Biochemist: A methionine lies among polar neighbours on one helical face of our target, a DUF722 domain-containing protein with this sequence: MSKRLTKAQFQYIEDELRHYHETKNEMERLRLNVITGSIYREHVDENIGGSSSGGISNQVEQRTLLLDMDQQINRMKQLISAIDKTISNLNDEEKQLIHFRYWDRSKPTWTWIAIKLNMSESTAKRKRKVIVYEVARRLGY

The starting design is a 74-residue minibinder: SPDHAAAYLRILLLLIPLLARNPGGPAAPLLRFLIGFFGRQYERAARAAAAGDEPVDDDDDDDDDEERRRRRRQ

A model of the two together, with the target as the first chain:
Amino acid sequence: MSKRLTKAQFQYIEDELRHYHETKNEMERLRLNVITGSIYREHVDENIGGSSSGGISNQVEQRTLLLDMDQQINRMKQLISAIDKTISNLNDEEKQLIHFRYWDRSKPTWTWIAIKLNMSESTAKRKRKVIVYEVARRLGY
Amino acid sequence: SPDHAAAYLRILLLLIPLLARNPGGPAAPLLRFLIGFFGRQYERAARAAAAGDEPVDDDDDDDDDEERRRRRRQ
């Protein structure tokens, strides 16, 4: 936790916080589609790899694709888990802060959030930063 | 990490031709979902990487000095 994040790392975690609910929904759809997709894949290999000249090459390409996708899906599961655990440890004030900062459709300013939660802008930004760093810690950053 | 964007792009480059080979096939809805999913992940990773490798300012140490310098210039 003592290391500072780079701007890219900090922005990445903030972007993933902004899309947290969408990503969870997408991961659930992906989980369901992978289950049914393994059935479709058995039939789809005939359709998608239909070039007779590319039979072995198509199988290697498809295996590489599946492994690459699985690797990225597992990384995303780890990210969502880190966010889940971070949120579960927040008190009500911190949950409201995260909601207003990342999930409120009106996209309120720091000034509005600070007034709503009875704190200074500087305090609100610092509390947000601590939360982002806790997500980073759980990711191994 | 910046590696996320490259990994997503490689996956997209494999998925898109598969859909193009048989856009009306039984796998097309799954392929469209996967292309959309990894496309959104690619955009997020690329946007974050554009923020740069400089450390985020520490509120206690660096932000106060930078803010004072900017106020004097403005």

Structural biologist: That is target Met69, which meets the binder's two helices, while a binder loop runs along the target's N-terminal stretch. Every structure and every effect on binding here is computed rather than measured.

Biochemist: How would Phe37Asn with Val56Glu change the interaction?

Structural biologist: It is predicted to weaken it greatly. Binder Phe37 covers target Glu26, Met27, Leu30 and Met76, while asparagine keeps only Met76. In the loop, Glu56 trades target Lys7 for a salt bridge to Lys129, and the pose shifts. Lost hydrophobic packing is a plausible cause, but the mutations can't be separated.

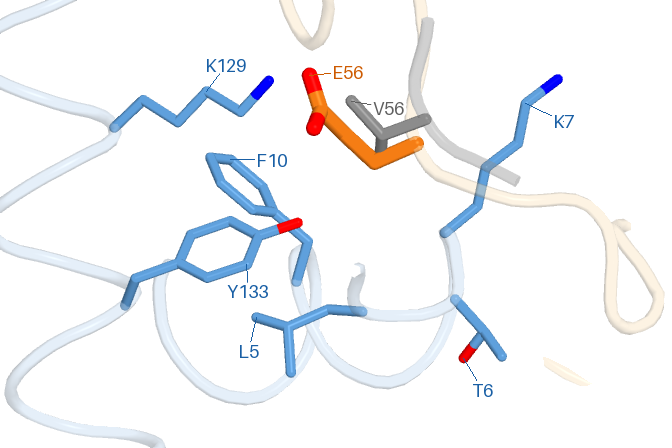
Val56Glu near target Leu5, Lys7, Phe10 and Lys129, with the old side chain gray, the new one orange and target residues blue. Here and below, any dashes link polar atoms that lie close in one sampled model; a bond that most other predictions lack is treated as absent in the text.

Biochemist: If we introduce Asp62Met, should the binder improve?

Structural biologist: No, expect no meaningful change. Neither side chain at this loop position holds a steady contact with the target.

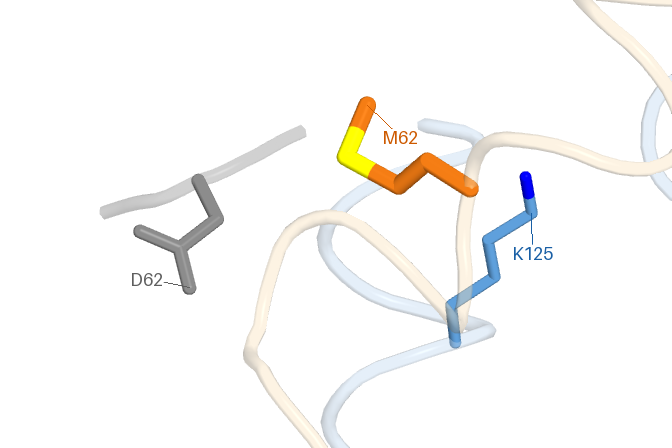
Asp62Met near target Lys125, with the old binder laid onto the new pose.

Biochemist: Does Gly52Thr make it bind better?

Structural biologist: No, predicted binding stays about the same. Gly52 makes a backbone hydrogen bond with target Ala8, whereas threonine only brushes Lys7, Ala8 and Gln11. That bond appears dispensable.

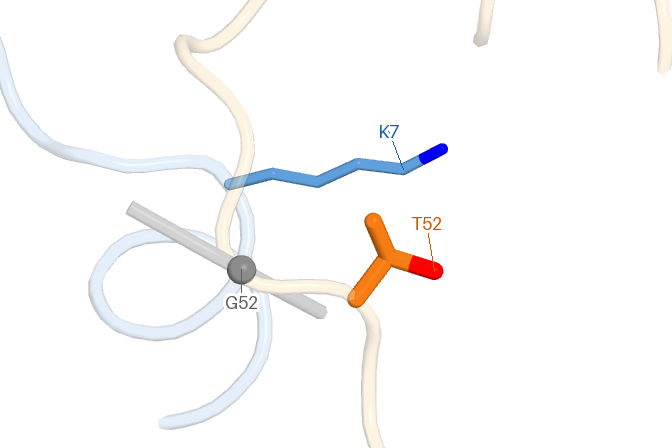
Gly52Thr beside target Lys7.

Biochemist: What would His4Asp with Leu30Ser do?

Structural biologist: Probably little, by the prediction. Binder position 4 loses target Arg75. Position 30 leaves target Asn33, hydrogen-bonds to the Arg31 backbone and touches Ile35. The pose shifts, and gains may offset losses.

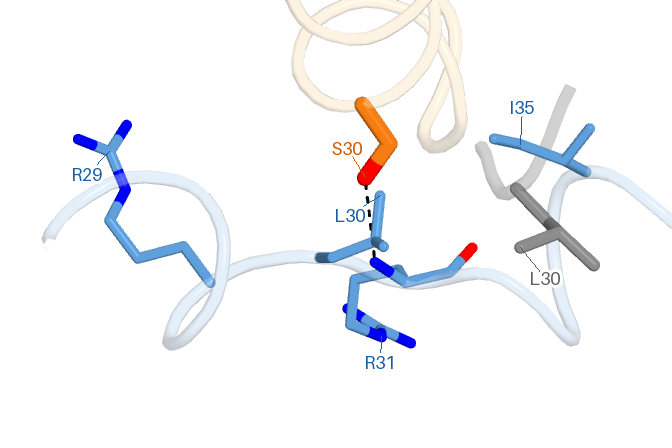
Leu30Ser near target Arg31 and Ile35, with the old binder laid onto the new pose.

Biochemist: Should we expect an improvement from Leu18Pro?

Structural biologist: No, expect a steep decline. Leu18, in the first helix, rests against target Ile48, while proline just grazes Glu42 in a shifted pose. Proline lacks the backbone NH a helix needs, so distortion may add to the lost packing.

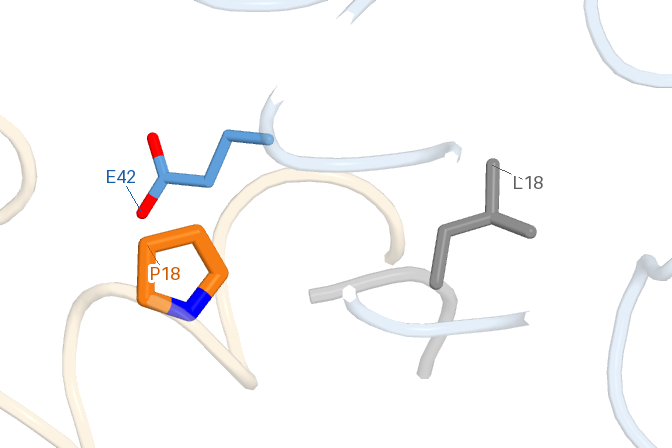
Leu18Pro near target Glu42, with the old binder laid onto the new pose.

Biochemist: Does Asp53Asn with Asp62Met help?

Structural biologist: No, computed binding is about level. Either residue at 53 only skims target Thr6 and Ala8, and Met62 faintly touches Gln11, Glu14 and Arg101. Neither loop charge seems essential.

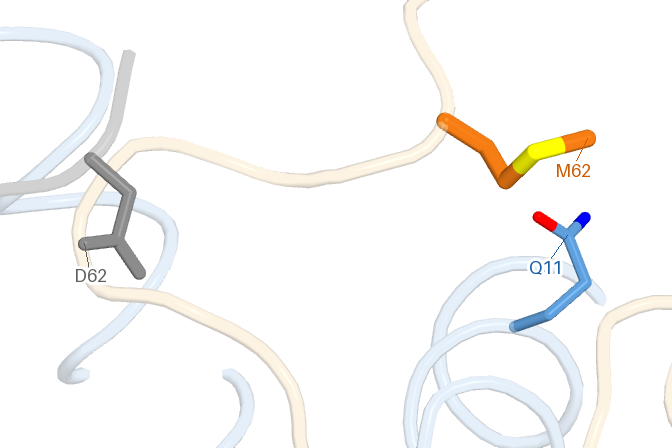
Asp62Met near target Gln11, with the old binder laid onto the new pose.

Biochemist: How would Tyr8Phe with Leu30Glu affect the starting design?

Structural biologist: They are predicted to strengthen binding, and both enter the parent sequence. Phe8 sheds a hydroxyl but still lies against target Gln72. Glu30, in the second helix, exchanges target Asn33 for Arg31, Val34 and Ile35, and binder Leu31 and Leu34 also reach Ile35. An acid should suit the positive Arg31, though this trial can't divide the credit.

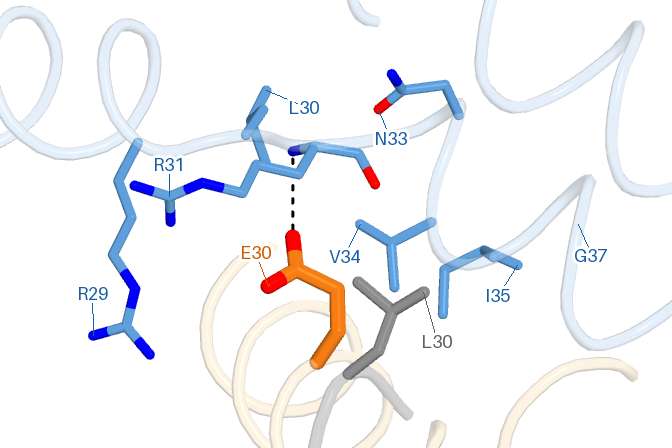
Leu30Glu among target Arg31, Asn33, Val34 and Ile35.

Biochemist: If we then introduce Glu30Ser, should it improve?

Structural biologist: No, expect a decline. Serine bonds to the backbone of target Arg31 and keeps Ile35, but loses the packing against Arg31 and Val34, and the pose moves. Glutamate's length or charge seems to matter, so it stays.

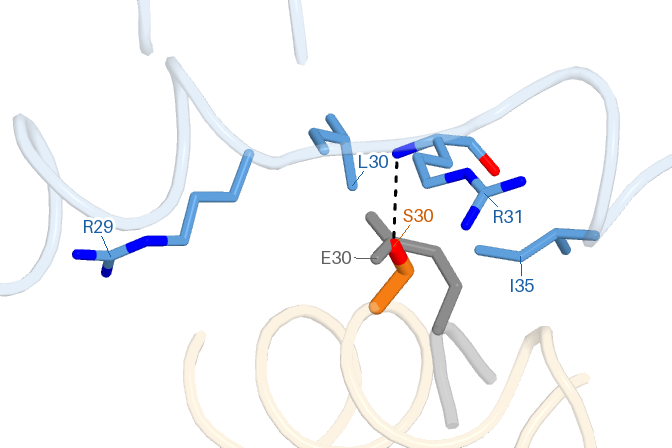
Glu30Ser near target Arg31 and Ile35, with the old binder laid onto the new pose.

Biochemist: Does Leu14Gly make it bind better?

Structural biologist: Yes, predicted binding goes up, and Gly14 joins the parent sequence. Leu14, in the first helix, leans on target Glu61 and Leu65, while glycine hardly reaches Leu65. The contacts don't explain the gain, and glycine usually destabilizes helices. Relief of crowding is only a guess.

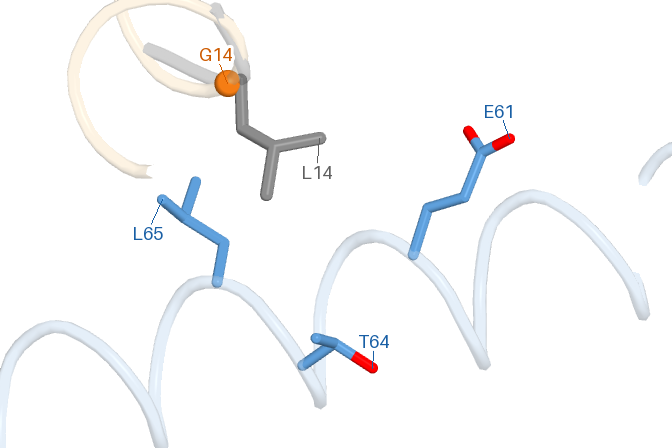
Leu14Gly facing target Glu61, Thr64 and Leu65.

Biochemist: How would Ala51Trp with Asp62Met change things?

Structural biologist: They likely wouldn't alter predicted binding. At the end of the second helix, Trp51 adds target Gln11 to alanine's contact with Lys7. Met62 settles against target Lys7 and Phe10, and binder Asp61 and Asp63 gain salt bridges. The extra contacts bring no evident benefit, so the parent sequence stands.

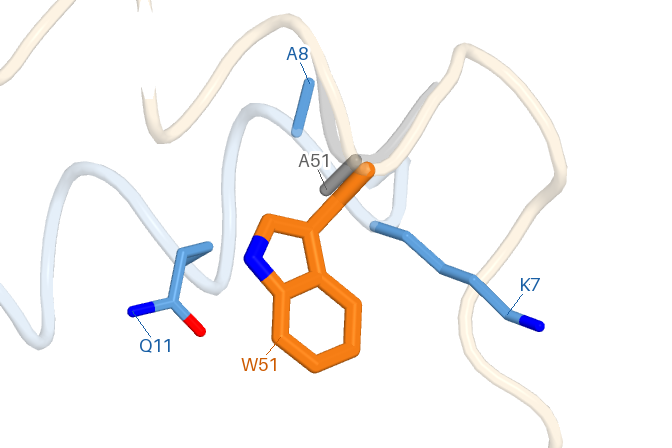
Ala51Trp beside target Lys7, Ala8 and Gln11.

Biochemist: Should Ala51Trp with Pro55Glu improve it?

Structural biologist: No, expect much the same. Tryptophan again covers target Lys7 and Gln11. Glu55 lies against target Arg4 as proline does, forming no salt bridge despite the opposite charges.

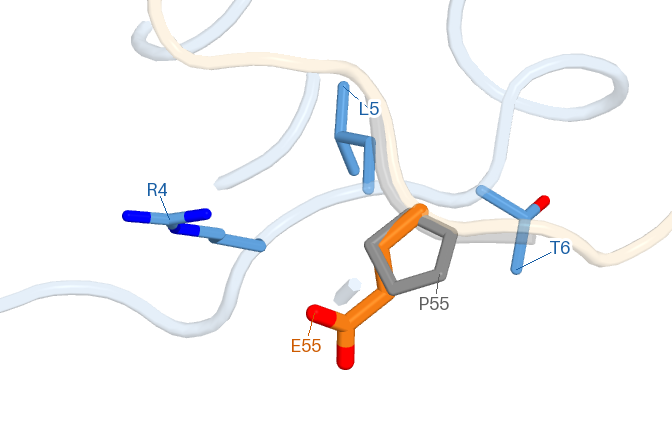
Pro55Glu near target Arg4, Leu5 and Thr6.

Biochemist: With Gly14 in place, does Glu30Ser help?

Structural biologist: No, it is predicted to bind worse. In this parent sequence, Glu30 has a salt bridge to target Arg31 as well as a hydrogen bond to its backbone. Serine keeps the hydrogen bond and Ile35, but loses the bridge and Val34, and the pose shifts. That again argues for a long, acidic side chain.

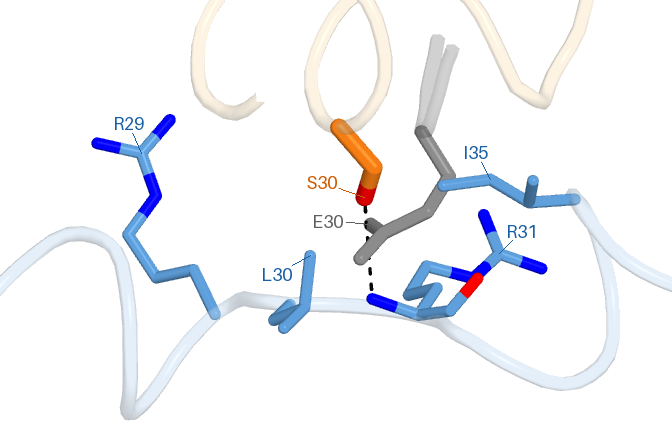
Glu30Ser near target Arg29, Leu30, Arg31 and Ile35, with the old binder laid onto the new pose.

Biochemist: What would Phe33Ala with Pro55Ser do to the interaction?

Structural biologist: They would weaken it, according to the prediction. Binder Phe33 spreads over target Glu26, Arg29 and Leu30, and Pro55 touches Arg4. Neither replacement keeps a steady contact, and the binder repositions. I suspect the missing ring, but no trial isolates it.

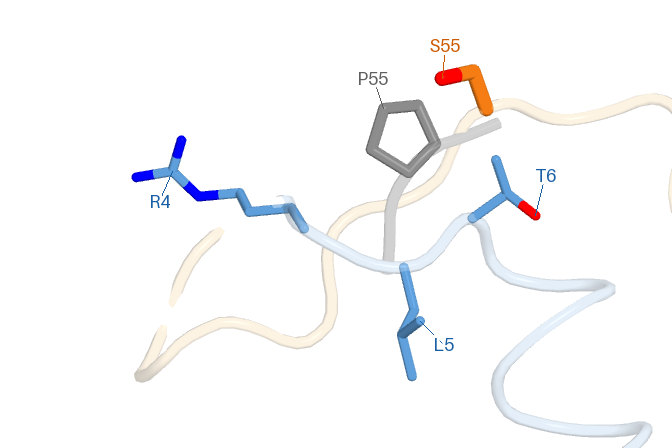
Pro55Ser near target Arg4, Leu5 and Thr6.

Biochemist: If we introduce His4Met with Phe38Arg, should we expect a gain?

Structural biologist: No, expect a large decline. In the parent sequence, His4 contacts target Tyr12 and Arg75, and Phe38 sits on Met69 and Ile73. The variant can't be placed reliably, so its contacts are unknown. A charge on that hydrophobic patch could be costly, though His4Met may contribute.

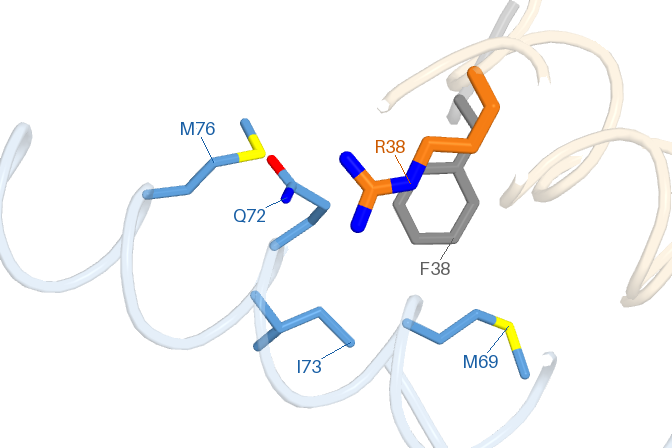
Phe38Arg near target Met69, Gln72, Ile73 and Met76, with the variant laid onto the earlier design's pose.

Biochemist: Does Asp62Met alone help this parent sequence?

Structural biologist: No, predicted binding holds about steady. Methionine reaches target Lys7 and Phe10 where aspartate has no lasting partner, and binder Asp61 pairs with target Lys125. This acidic tail is probably too flexible for such contacts to count for much.

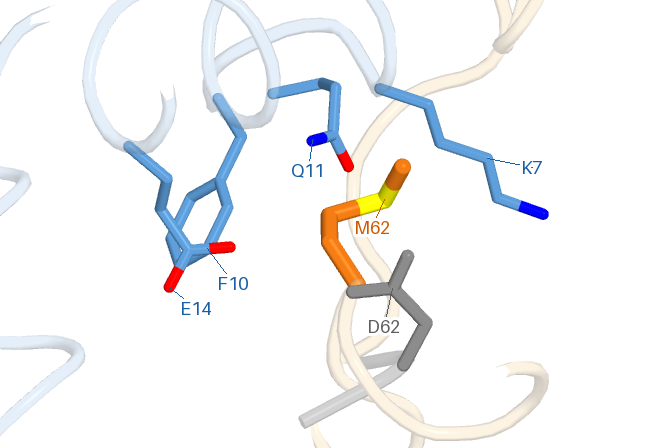
Asp62Met near target Lys7 and Phe10, with the old binder laid onto the new pose.

Biochemist: How would Phe38Val change the interaction?

Structural biologist: It is predicted to weaken it. Valine loses target Met69 and Ile73, and although binder Leu34 picks up Met69, Leu15 lets go of it. Being hydrophobic seems insufficient here without the ring's reach, though valine's poorer fit in helices may also count.

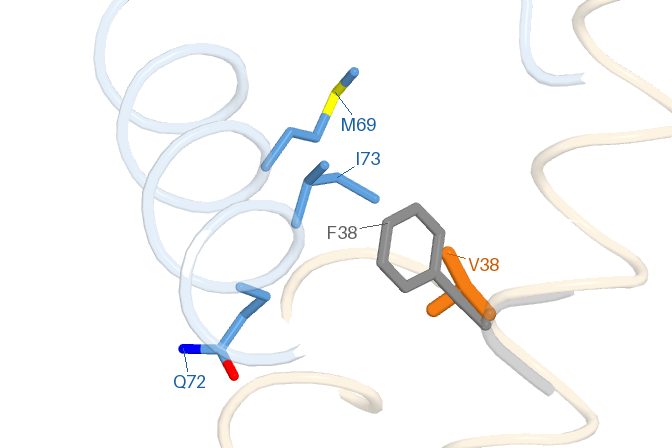
Phe38Val facing target Met69, Gln72 and Ile73.

Biochemist: Which design is best overall?

Structural biologist: The one carrying Tyr8Phe, Leu14Gly and Leu30Glu, which has a confidently modelled interface and is predicted to bind better than the start: SPDHAAAFLRILLGLIPLLARNPGGPAAPELRFLIGFFGRQYERAARAAAAGDEPVDDDDDDDDDEERRRRRRQ

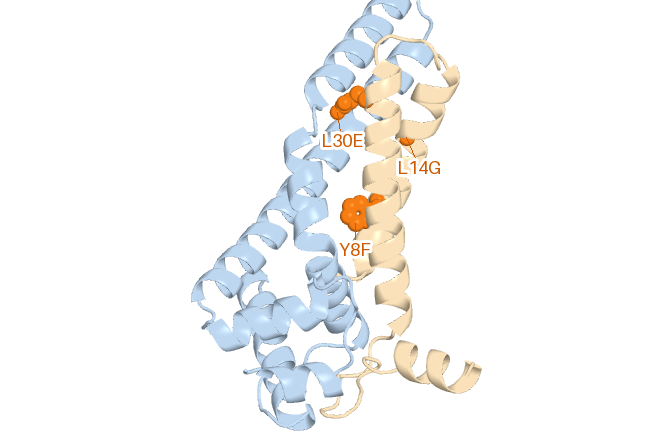
The final complex, with the target pale blue, the binder pale orange and side chains that differ from the start as orange spheres.

Biochemist: So what does this target want from a binder?

Structural biologist: The predictions favor large hydrophobic side chains along the second helix: Phe38 on target Met69 and Ile73 and, judging from paired mutations, Phe33 and Phe37 over target Glu26, Leu30 and their neighbours. They favor glutamate over serine at binder position 30, facing target Arg31, and glycine over leucine at 14.

In the modelled complex, binder Phe8, Ile11 and Leu15 line the target helix from Leu65 to Met76, binder Arg40 pairs with target Glu26, and Val56 bonds through its backbone to target Leu5, although their individual contributions are untested.

Avoid proline at binder position 18, and be wary of small or polar replacements for the second helix's phenylalanines. The substitutions tried at 51, 52, 53 and 62 bring no predicted gain, even when they add contacts.